Researcher: The target is the bacterial ribonuclease VapC: MRVLLDTCVLSELSKPRPDARVHALVPRLQASRTFVSAITLGELAFGVARMPKSKRRTELEAWLARMEERFAGHVLAVDAEVGRLWGERLAQAQRNGHTVAPADGLIAATAVRHGLTVLTRDTAPFAALGAAVADPWTATD

The starting design is a 67-residue minibinder: ESAKRRKARDLLRRFRRLFRDDDDDDDDDDDDDDDLYGAFIWFLWFVAAREFGIDAEEFYEVWLELQ

The predicted pose of the binder on its target:
């Protein structure tokens, strides 16, 4: 299964005692089949940029830049095709009565563009744009 | 201990110092730092997998040993 990881799954997996159902993902992760959105990278950059000026902030900025460089193929861009898909799918979702935040919509369009399943706790906004979704907190084998 | 596990441990120790400085025990891990820490840990796994060949389960075991 090729997956796009949402921030909430990353946060849960980093806990010393994550939810057992989310923890069961770890043996199934393969670096070649695991991706994140450029929007998620933007959320990390926002978190670092909000920190008070410090040596820690400077070092985290350097780490983020290094990781972006090393993972270009696994941090998926919002390119013209993703942008077009986002616009089309958002219009459909709004006609169906759904309101989807721009960040979630762009992540969903990225997943659709690349045939990925979004692993997330909050499946509704991604499903509204027609992305494949899975909630590890409620998933069965 | 294998060379890839040792390299992963060294990487995680260097990175951990950015978040778990022992100067302050009431520490700052209830804020946005948990989201940042978690995301960076899994980004470090991508580096380790590509550079050292360590899989996610083995990397996670090393991370747990450091907790």
């Amino acid at each position: 299964m090729r997956v796009l990881l949402d921030t909430c799954v990353l946060s849960e997996l980093s806990k010393p005692r994550p939810d057992a159902r989310v923890h069961a993902l770890v043996p199934r992760l393969q670096a070649s089949r695991t991706f994140v959105s450029a929007i998620t990278l933007g959320e990390l950059a926002f978190g670092v940029a909000r920190m008070p000026k410090s040596k820690r902030r400077t070092e985290l900025e350097a780490w983020l830049a290094r990781m972006e460089e090393r993972f270009a193929g696994h941090v998926l861009a919002v390119d013209a095709e993703v942008g077009r898909l986002w616009g089309e799918r958002l219009a459909q979702a709004q006609r169906n009565g759904h309101t989807v935040a721009p960040a979630d919509g762009l992540i969903a369009a990225t997943a659709v563009r690349h045939g990925l399943t979004v692993l997330t706790r909050d499946t509704a906004p991604f499903a509204a744009l027609g992305a494949a979704v899975a909630d590890p907190w409620t998933a069965t084998d | 201990e294998s060379a890839k596990r040792r390299k992963a441990r060294d990487l995680l120790r260097r990175f951990r110092r950015l978040f778990r400085d022992d100067d302050d025990d009431d520490d700052d891990d209830d804020d946005d730092d948990d989201d940042l820490y978690g995301a960076f840990i899994w980004f470090l796994w991508f580096v380790a997998a590509r550079e050292f060949g360590i899989d996610a389960e083995e990397f996670y075991e090393v991370w747990l040993e450091l907790q």

Where do they meet?

Modeller: On a mostly helical, largely hydrophobic surface. The binder's second helix runs across target Leu10, Leu44, Trp63, Met67 and Phe71, with salt bridges to target Arg50 and Arg70. Its first helix lies by target Leu60, and its third by target Ser14 and Val26. Every structure and every gain, loss or tie here is computed, not measured.

Researcher: Take leucine in place of binder Phe40, lysine in place of Phe46, phenylalanine in place of Glu57 and methionine in place of Tyr60. Is that candidate predicted to outbind the starting design?

Modeller: No, it underperforms, and no reliable bound structure emerges. Binder Phe46 lies against target Thr34 and Phe71, so a charge there may be costly, but the four swaps can't be separated. The starting design remains our baseline.

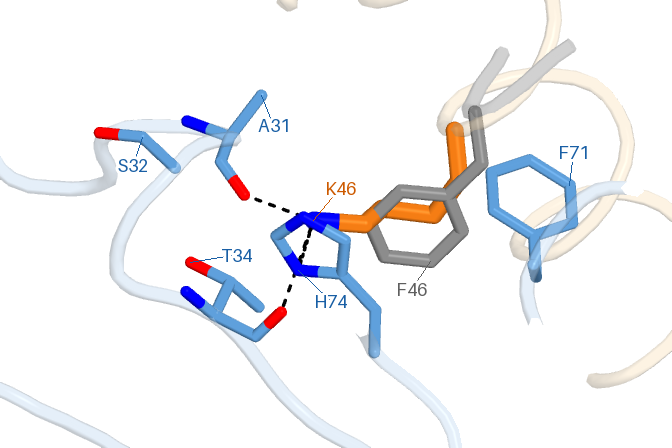
Lysine in place of binder Phe46 near target Thr34 and Phe71, with the old side chain gray, the new one orange and target residues blue. Only one of the repeated predictions is pictured each time, with dashes for its possible hydrogen bonds; the text counts only contacts that most of the models share.

Researcher: Would you expect glycine in place of Asp28, methionine in place of Leu36, asparagine in place of Ala56 and phenylalanine in place of Tyr60 to help?

Modeller: No, predicted engagement seems unaffected. Binder loop position 28 stays off the target, and Met36 covers target Leu44, Gly47 and Val48 as leucine does. Asn56 adds backbone hydrogen bonds and Phe60 reaches target Leu10 and Leu13, but binder Trp42 loses target Leu13 and Val26, perhaps offsetting that.

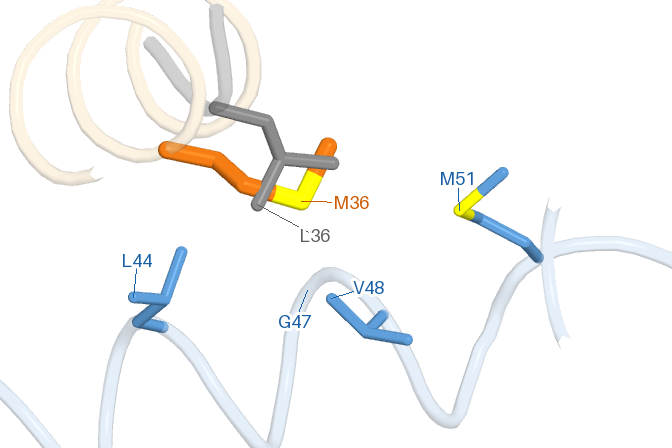
Methionine in place of binder Leu36, beside target Leu44, Gly47 and Val48.

Researcher: Is the binder improved by phenylalanine in place of Trp42 and tyrosine in place of Leu64?

Modeller: It appears so in the prediction, and both enter the baseline. On the second helix, the smaller ring keeps target Leu10 and trades Leu13 and Val26 for Leu5 and Thr34. On the third, leucine only grazes target Pro16, whereas tyrosine meets Pro18 and His23 and hydrogen-bonds to the Leu13 backbone. Either swap could be responsible.

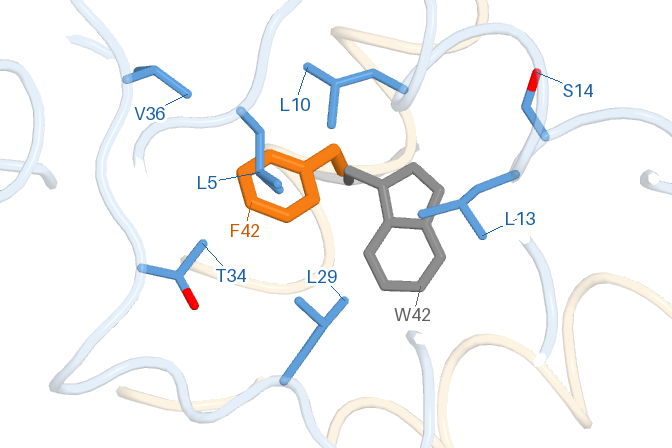
Phenylalanine in place of binder Trp42, among target Leu5, Leu10, Leu13 and Thr34.

Researcher: Does a candidate with tyrosine in place of Arg20 and glutamate in place of Asp28 outperform the baseline?

Modeller: No, they are predicted to perform alike. Neither binder position, on the first helix or the following loop, holds a lasting target contact before or after.

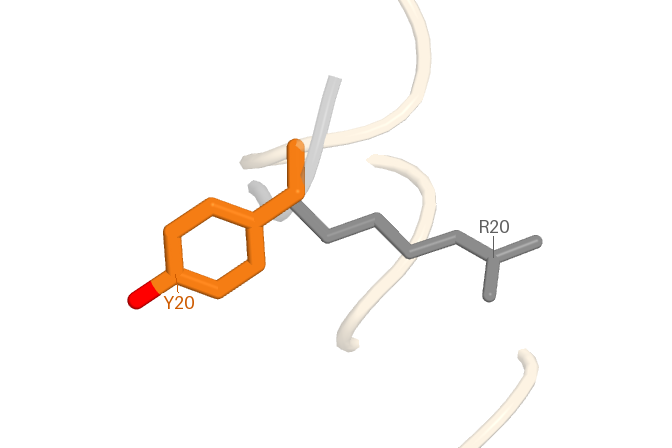
Tyrosine in place of binder Arg20, with no target residue near enough to draw.

Researcher: Would you expect help from leucine in place of Phe40, glutamine in place of Glu57, histidine in place of Trp63 and leucine in place of Gln67?

Modeller: Yes, they should help predicted binding, and all four carry forward. The contacts don't show why. Binder Leu40 only brushes the hydrophobic patch that phenylalanine covers, while Gln57, His63 and Leu67 keep their predecessors' contacts with target Pro27, Ser14 and Pro16 respectively. Binder Tyr37 newly reaches target Ser14.

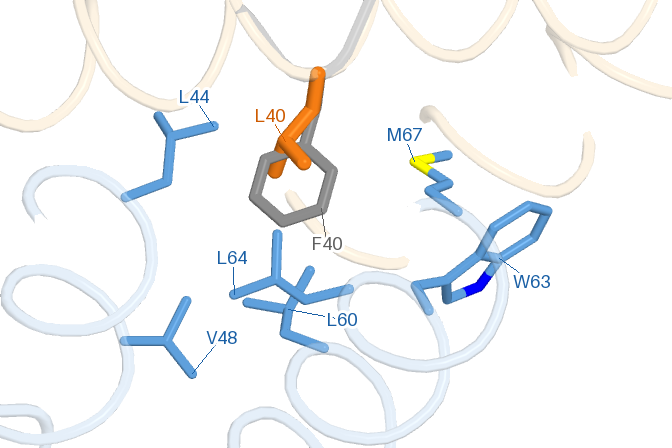
Leucine in place of binder Phe40, facing target Leu60, Trp63, Leu64 and Met67.

Researcher: Is the binder improved by arginine in place of Leu18, valine in place of Phe43, valine in place of Phe46 and aspartate in place of Tyr64?

Modeller: It appears not; predicted binding worsens. Binder position 18 gives up target Arg56, Glu59 and Leu60 and brings a positive charge near target Arg66. The short valines lose target Val36, Leu44 and Ala31, and Asp64 loses tyrosine's hydrogen bond and packing. Any of these could contribute.

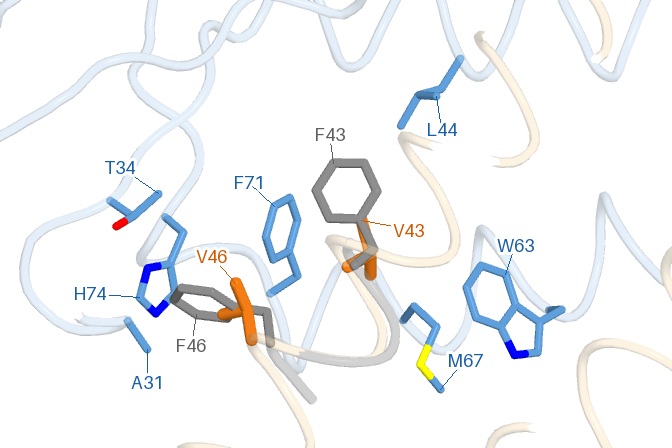
Valines in place of binder Phe43 and Phe46, near target Trp63, Met67, Phe71 and His74.

Researcher: With aspartate in place of Glu51 and phenylalanine in place of His63, does the candidate beat the baseline?

Modeller: No, the prediction has them level. The shorter acid still pairs with target Arg70. Binder Phe63 rests on target Ser14 without histidine's hydrogen bond to its backbone, suggesting that bond is dispensable.

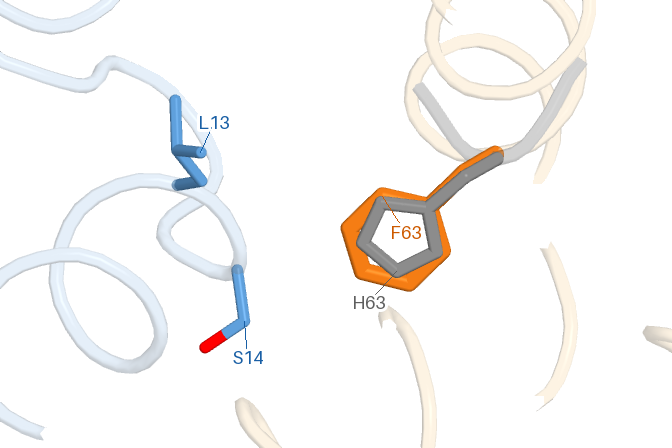
Phenylalanine in place of binder His63, beside target Leu13 and Ser14.

Researcher: Would you expect aspartate in place of Glu51 to help alongside isoleucine in place of Tyr64?

Modeller: No, the pair should hinder predicted engagement. The salt bridge survives, but binder Ile64 touches target Pro16 instead of Leu13, Pro18 and His23. Since Asp51 also appears in the previous tie, isoleucine is the likelier cause.

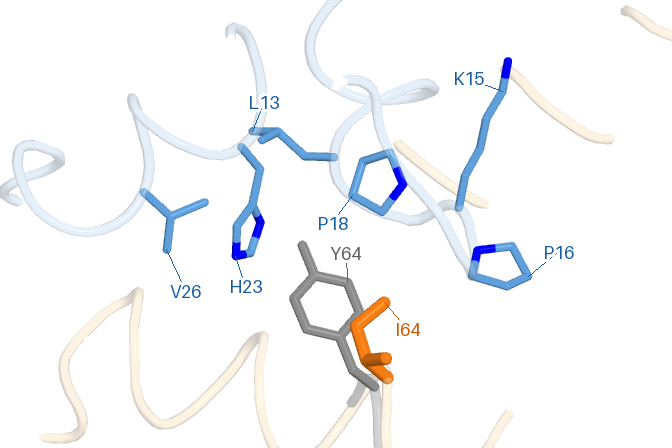
Isoleucine in place of binder Tyr64, near target Leu13, Pro16, Pro18 and His23.

Researcher: Is the binder improved by lysine in place of Leu67?

Modeller: It appears not; predicted binding is essentially unchanged. The binder's terminal residue lets go of target Pro16, so that contact probably adds little.

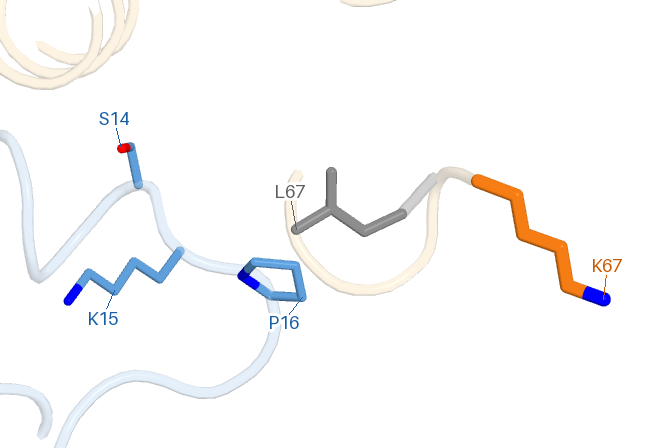
Lysine in place of binder Leu67, near target Lys15 and Pro16.

Researcher: Does a candidate with serine in place of Ala49 and phenylalanine in place of Tyr60 outperform the baseline?

Modeller: No, it is predicted to underperform, for reasons the contacts don't reveal. Binder position 49 still skims target Ala31, and the ring at 60 still meets target Leu13 and Val26. One hydroxyl is added and another removed, and either might matter.

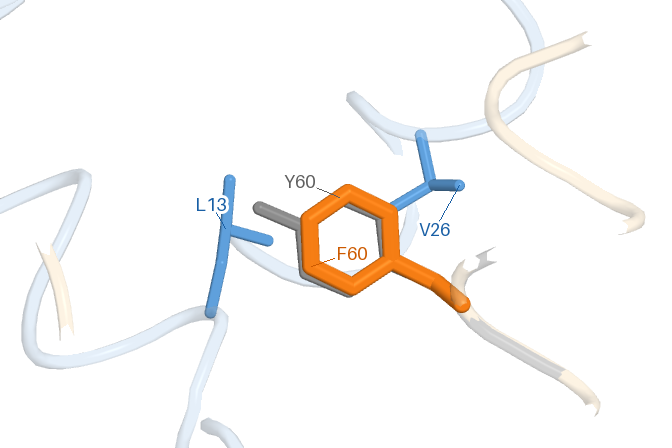
Phenylalanine in place of binder Tyr60, against target Leu13 and Val26.

Researcher: Would you expect leucine in place of Phe46 to help?

Modeller: Yes, it should help predicted engagement, and it joins the baseline. Leucine keeps the ring's partners, target Ala31, Phe71 and His74, while neighboring binder Phe43 shifts from target Leu44 to Val75. A slimmer hydrophobic side chain that retains its reach may let the second helix settle better.

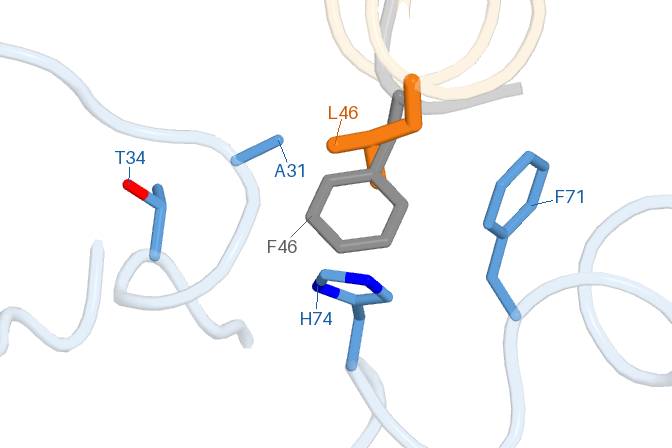
Leucine in place of binder Phe46, among target Ala31, Phe71 and His74.

Researcher: Is the binder improved by phenylalanine in place of Trp45 and alanine in place of Leu46?

Modeller: It appears not; computed binding weakens. Tryptophan spans the target loop at Leu29, Gln30 and Ala31, whereas phenylalanine reaches only Ala31. Binder Ala46 keeps only target Phe71. Together they probably leave this patch underfilled.

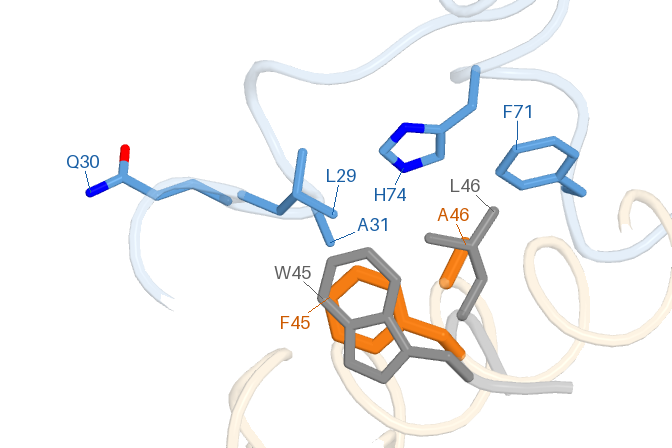
Phenylalanine in place of binder Trp45 and alanine in place of Leu46, near target Leu29, Ala31 and Phe71.

Researcher: Does leucine in place of Tyr64 outperform the baseline?

Modeller: No, they perform alike in the prediction. Leucine loses the hydrogen bond to target Leu13 but lies against Pro16 and Pro18, so that bond looks optional. Tyrosine and leucine both reach Pro18 here, unlike isoleucine and aspartate, which may be what counts.

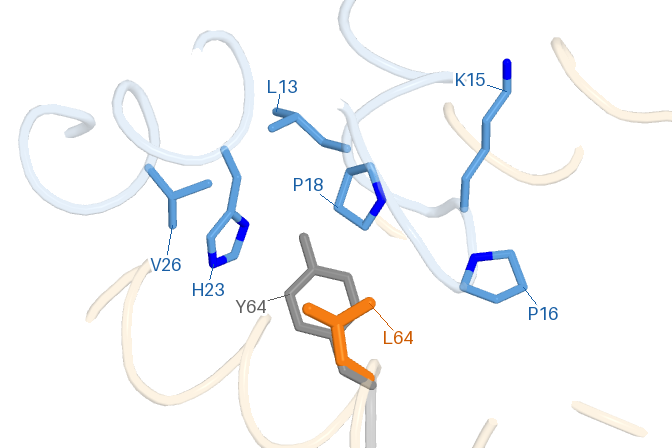
Leucine in place of binder Tyr64, beside target Pro16 and Pro18.

Researcher: Would you expect arginine in place of Phe42 and lysine in place of Leu44 to help?

Modeller: No, they should severely hinder predicted engagement, and no trustworthy complex forms. Binder Phe42 sits among target Leu5, Leu10, Thr34 and Val36, and binder Leu44 against target Trp63. Charges on these largely nonpolar surfaces would plausibly lose water without finding partners.

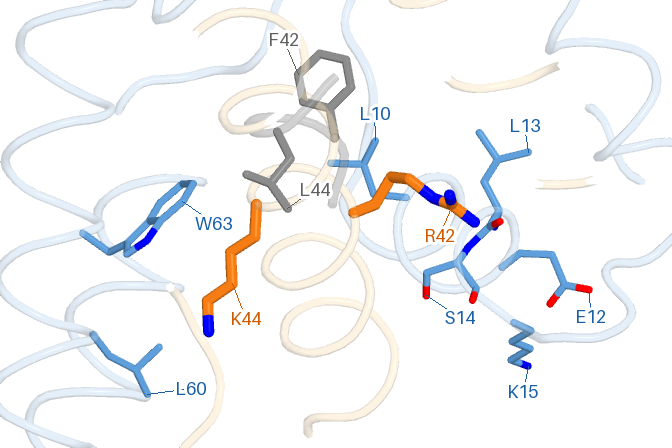
Arginine in place of binder Phe42 and lysine in place of Leu44, laid onto the baseline's pose near target Leu10 and Trp63.

Researcher: Is the binder improved by tyrosine in place of Leu67?

Modeller: It appears not; the prediction hardly moves. The ring touches target Pro16 as leucine does, again suggesting a tolerant binder terminus.

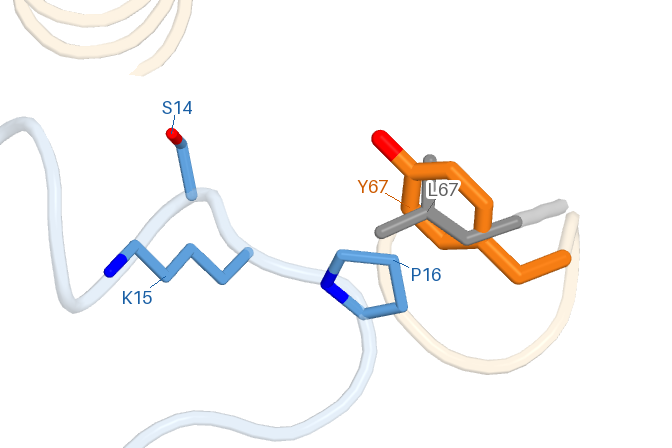
Tyrosine in place of binder Leu67, beside target Pro16.

Researcher: Does a candidate with alanine in place of Phe15 and glutamate in place of Asp32 outperform the baseline?

Modeller: Yes, it is predicted to, and both swaps are kept. Binder Ala15 gives up target Trp63, while Glu32 preserves the salt bridge to target Arg50. Binder Asp35 gains a hydrogen bond to target Ser11, and binder Val47 reaches target Arg70. Less bulk or a longer acid might ease the fit, but neither is tested alone.

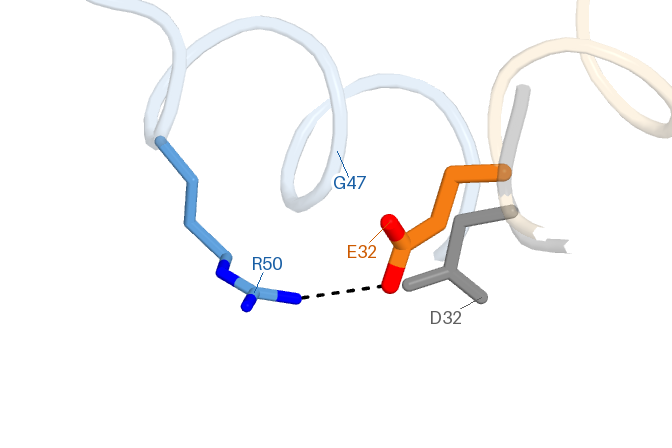
Glutamate in place of binder Asp32, near target Gly47 and Arg50.

Researcher: Would you expect help from tryptophan in place of Leu18, methionine in place of Phe42, tyrosine in place of Gln57 and glutamine in place of Leu67?

Modeller: No, they should hinder predicted engagement. Binder Trp18 reaches target Trp63 but loses the backbone hydrogen bond to target Arg56, and Met42 loses target Thr34 and Val36. Positions 57 and 67 keep their proline contacts, so the first two swaps are likelier suspects.

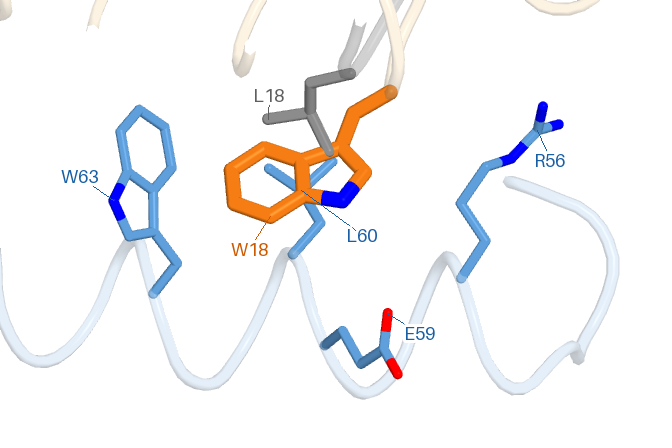
Tryptophan in place of binder Leu18, near target Arg56, Leu60 and Trp63.

Researcher: Is the binder improved by isoleucine in place of Leu36 and glutamate in place of Val47?

Modeller: It appears not; computed binding stays about level. Binder Ile36 keeps target Val48 and Leu60, trading Leu44 for Gly47. Binder Glu47 keeps target Phe71 but loses contact with Arg70, forming no salt bridge despite the opposite charge.

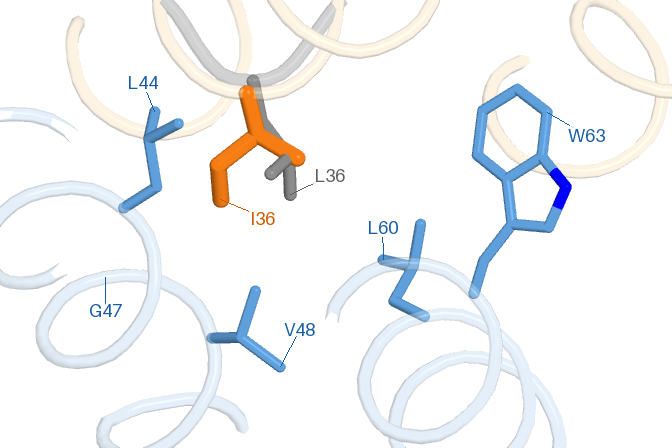
Isoleucine in place of binder Leu36, among target Leu44, Gly47, Val48 and Leu60.

Researcher: Which design comes out best overall?

Modeller: The one that gains Ala15 and Glu32. It also carries Leu40, Phe42, Leu46, Gln57, His63, Tyr64 and Leu67, and is predicted to bind far better than the start, with a confidently modelled interface: ESAKRRKARDLLRRARRLFRDDDDDDDDDDDEDDDLYGALIFFLWLVAAREFGIDAQEFYEVHYELL

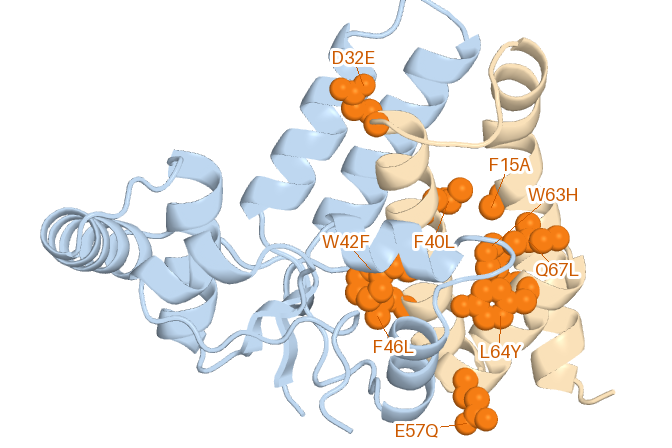
The final complex, with the target pale blue, the binder pale orange and side chains that differ from the start as orange spheres.

Researcher: What does this target want from a binder?

Modeller: The predictions favor a hydrophobic second helix with well-matched side chains: Phe42 against target Leu5 and Leu10, Phe43 against Met67 and Phe71, Trp45 across the Leu29 loop, and Leu46 between Ala31 and His74. Bigger isn't always better, as leucine beats phenylalanine at binder position 46. Acids at binder positions 32 and 51 pair with target Arg50 and Arg70.

On the flanks, they favor keeping binder Leu18 by target Leu60, Tyr60 by target Leu13 and Val26, and tyrosine or leucine at 64 reaching target Pro18. Binder positions 20, 28, 36 and 67 look tolerant. Though the evidence comes from combined swaps, the predictions argue against charges at binder positions 18, 42, 44, 46 and 64, and against shrinking 43, 45 or 46 until they lose their reach.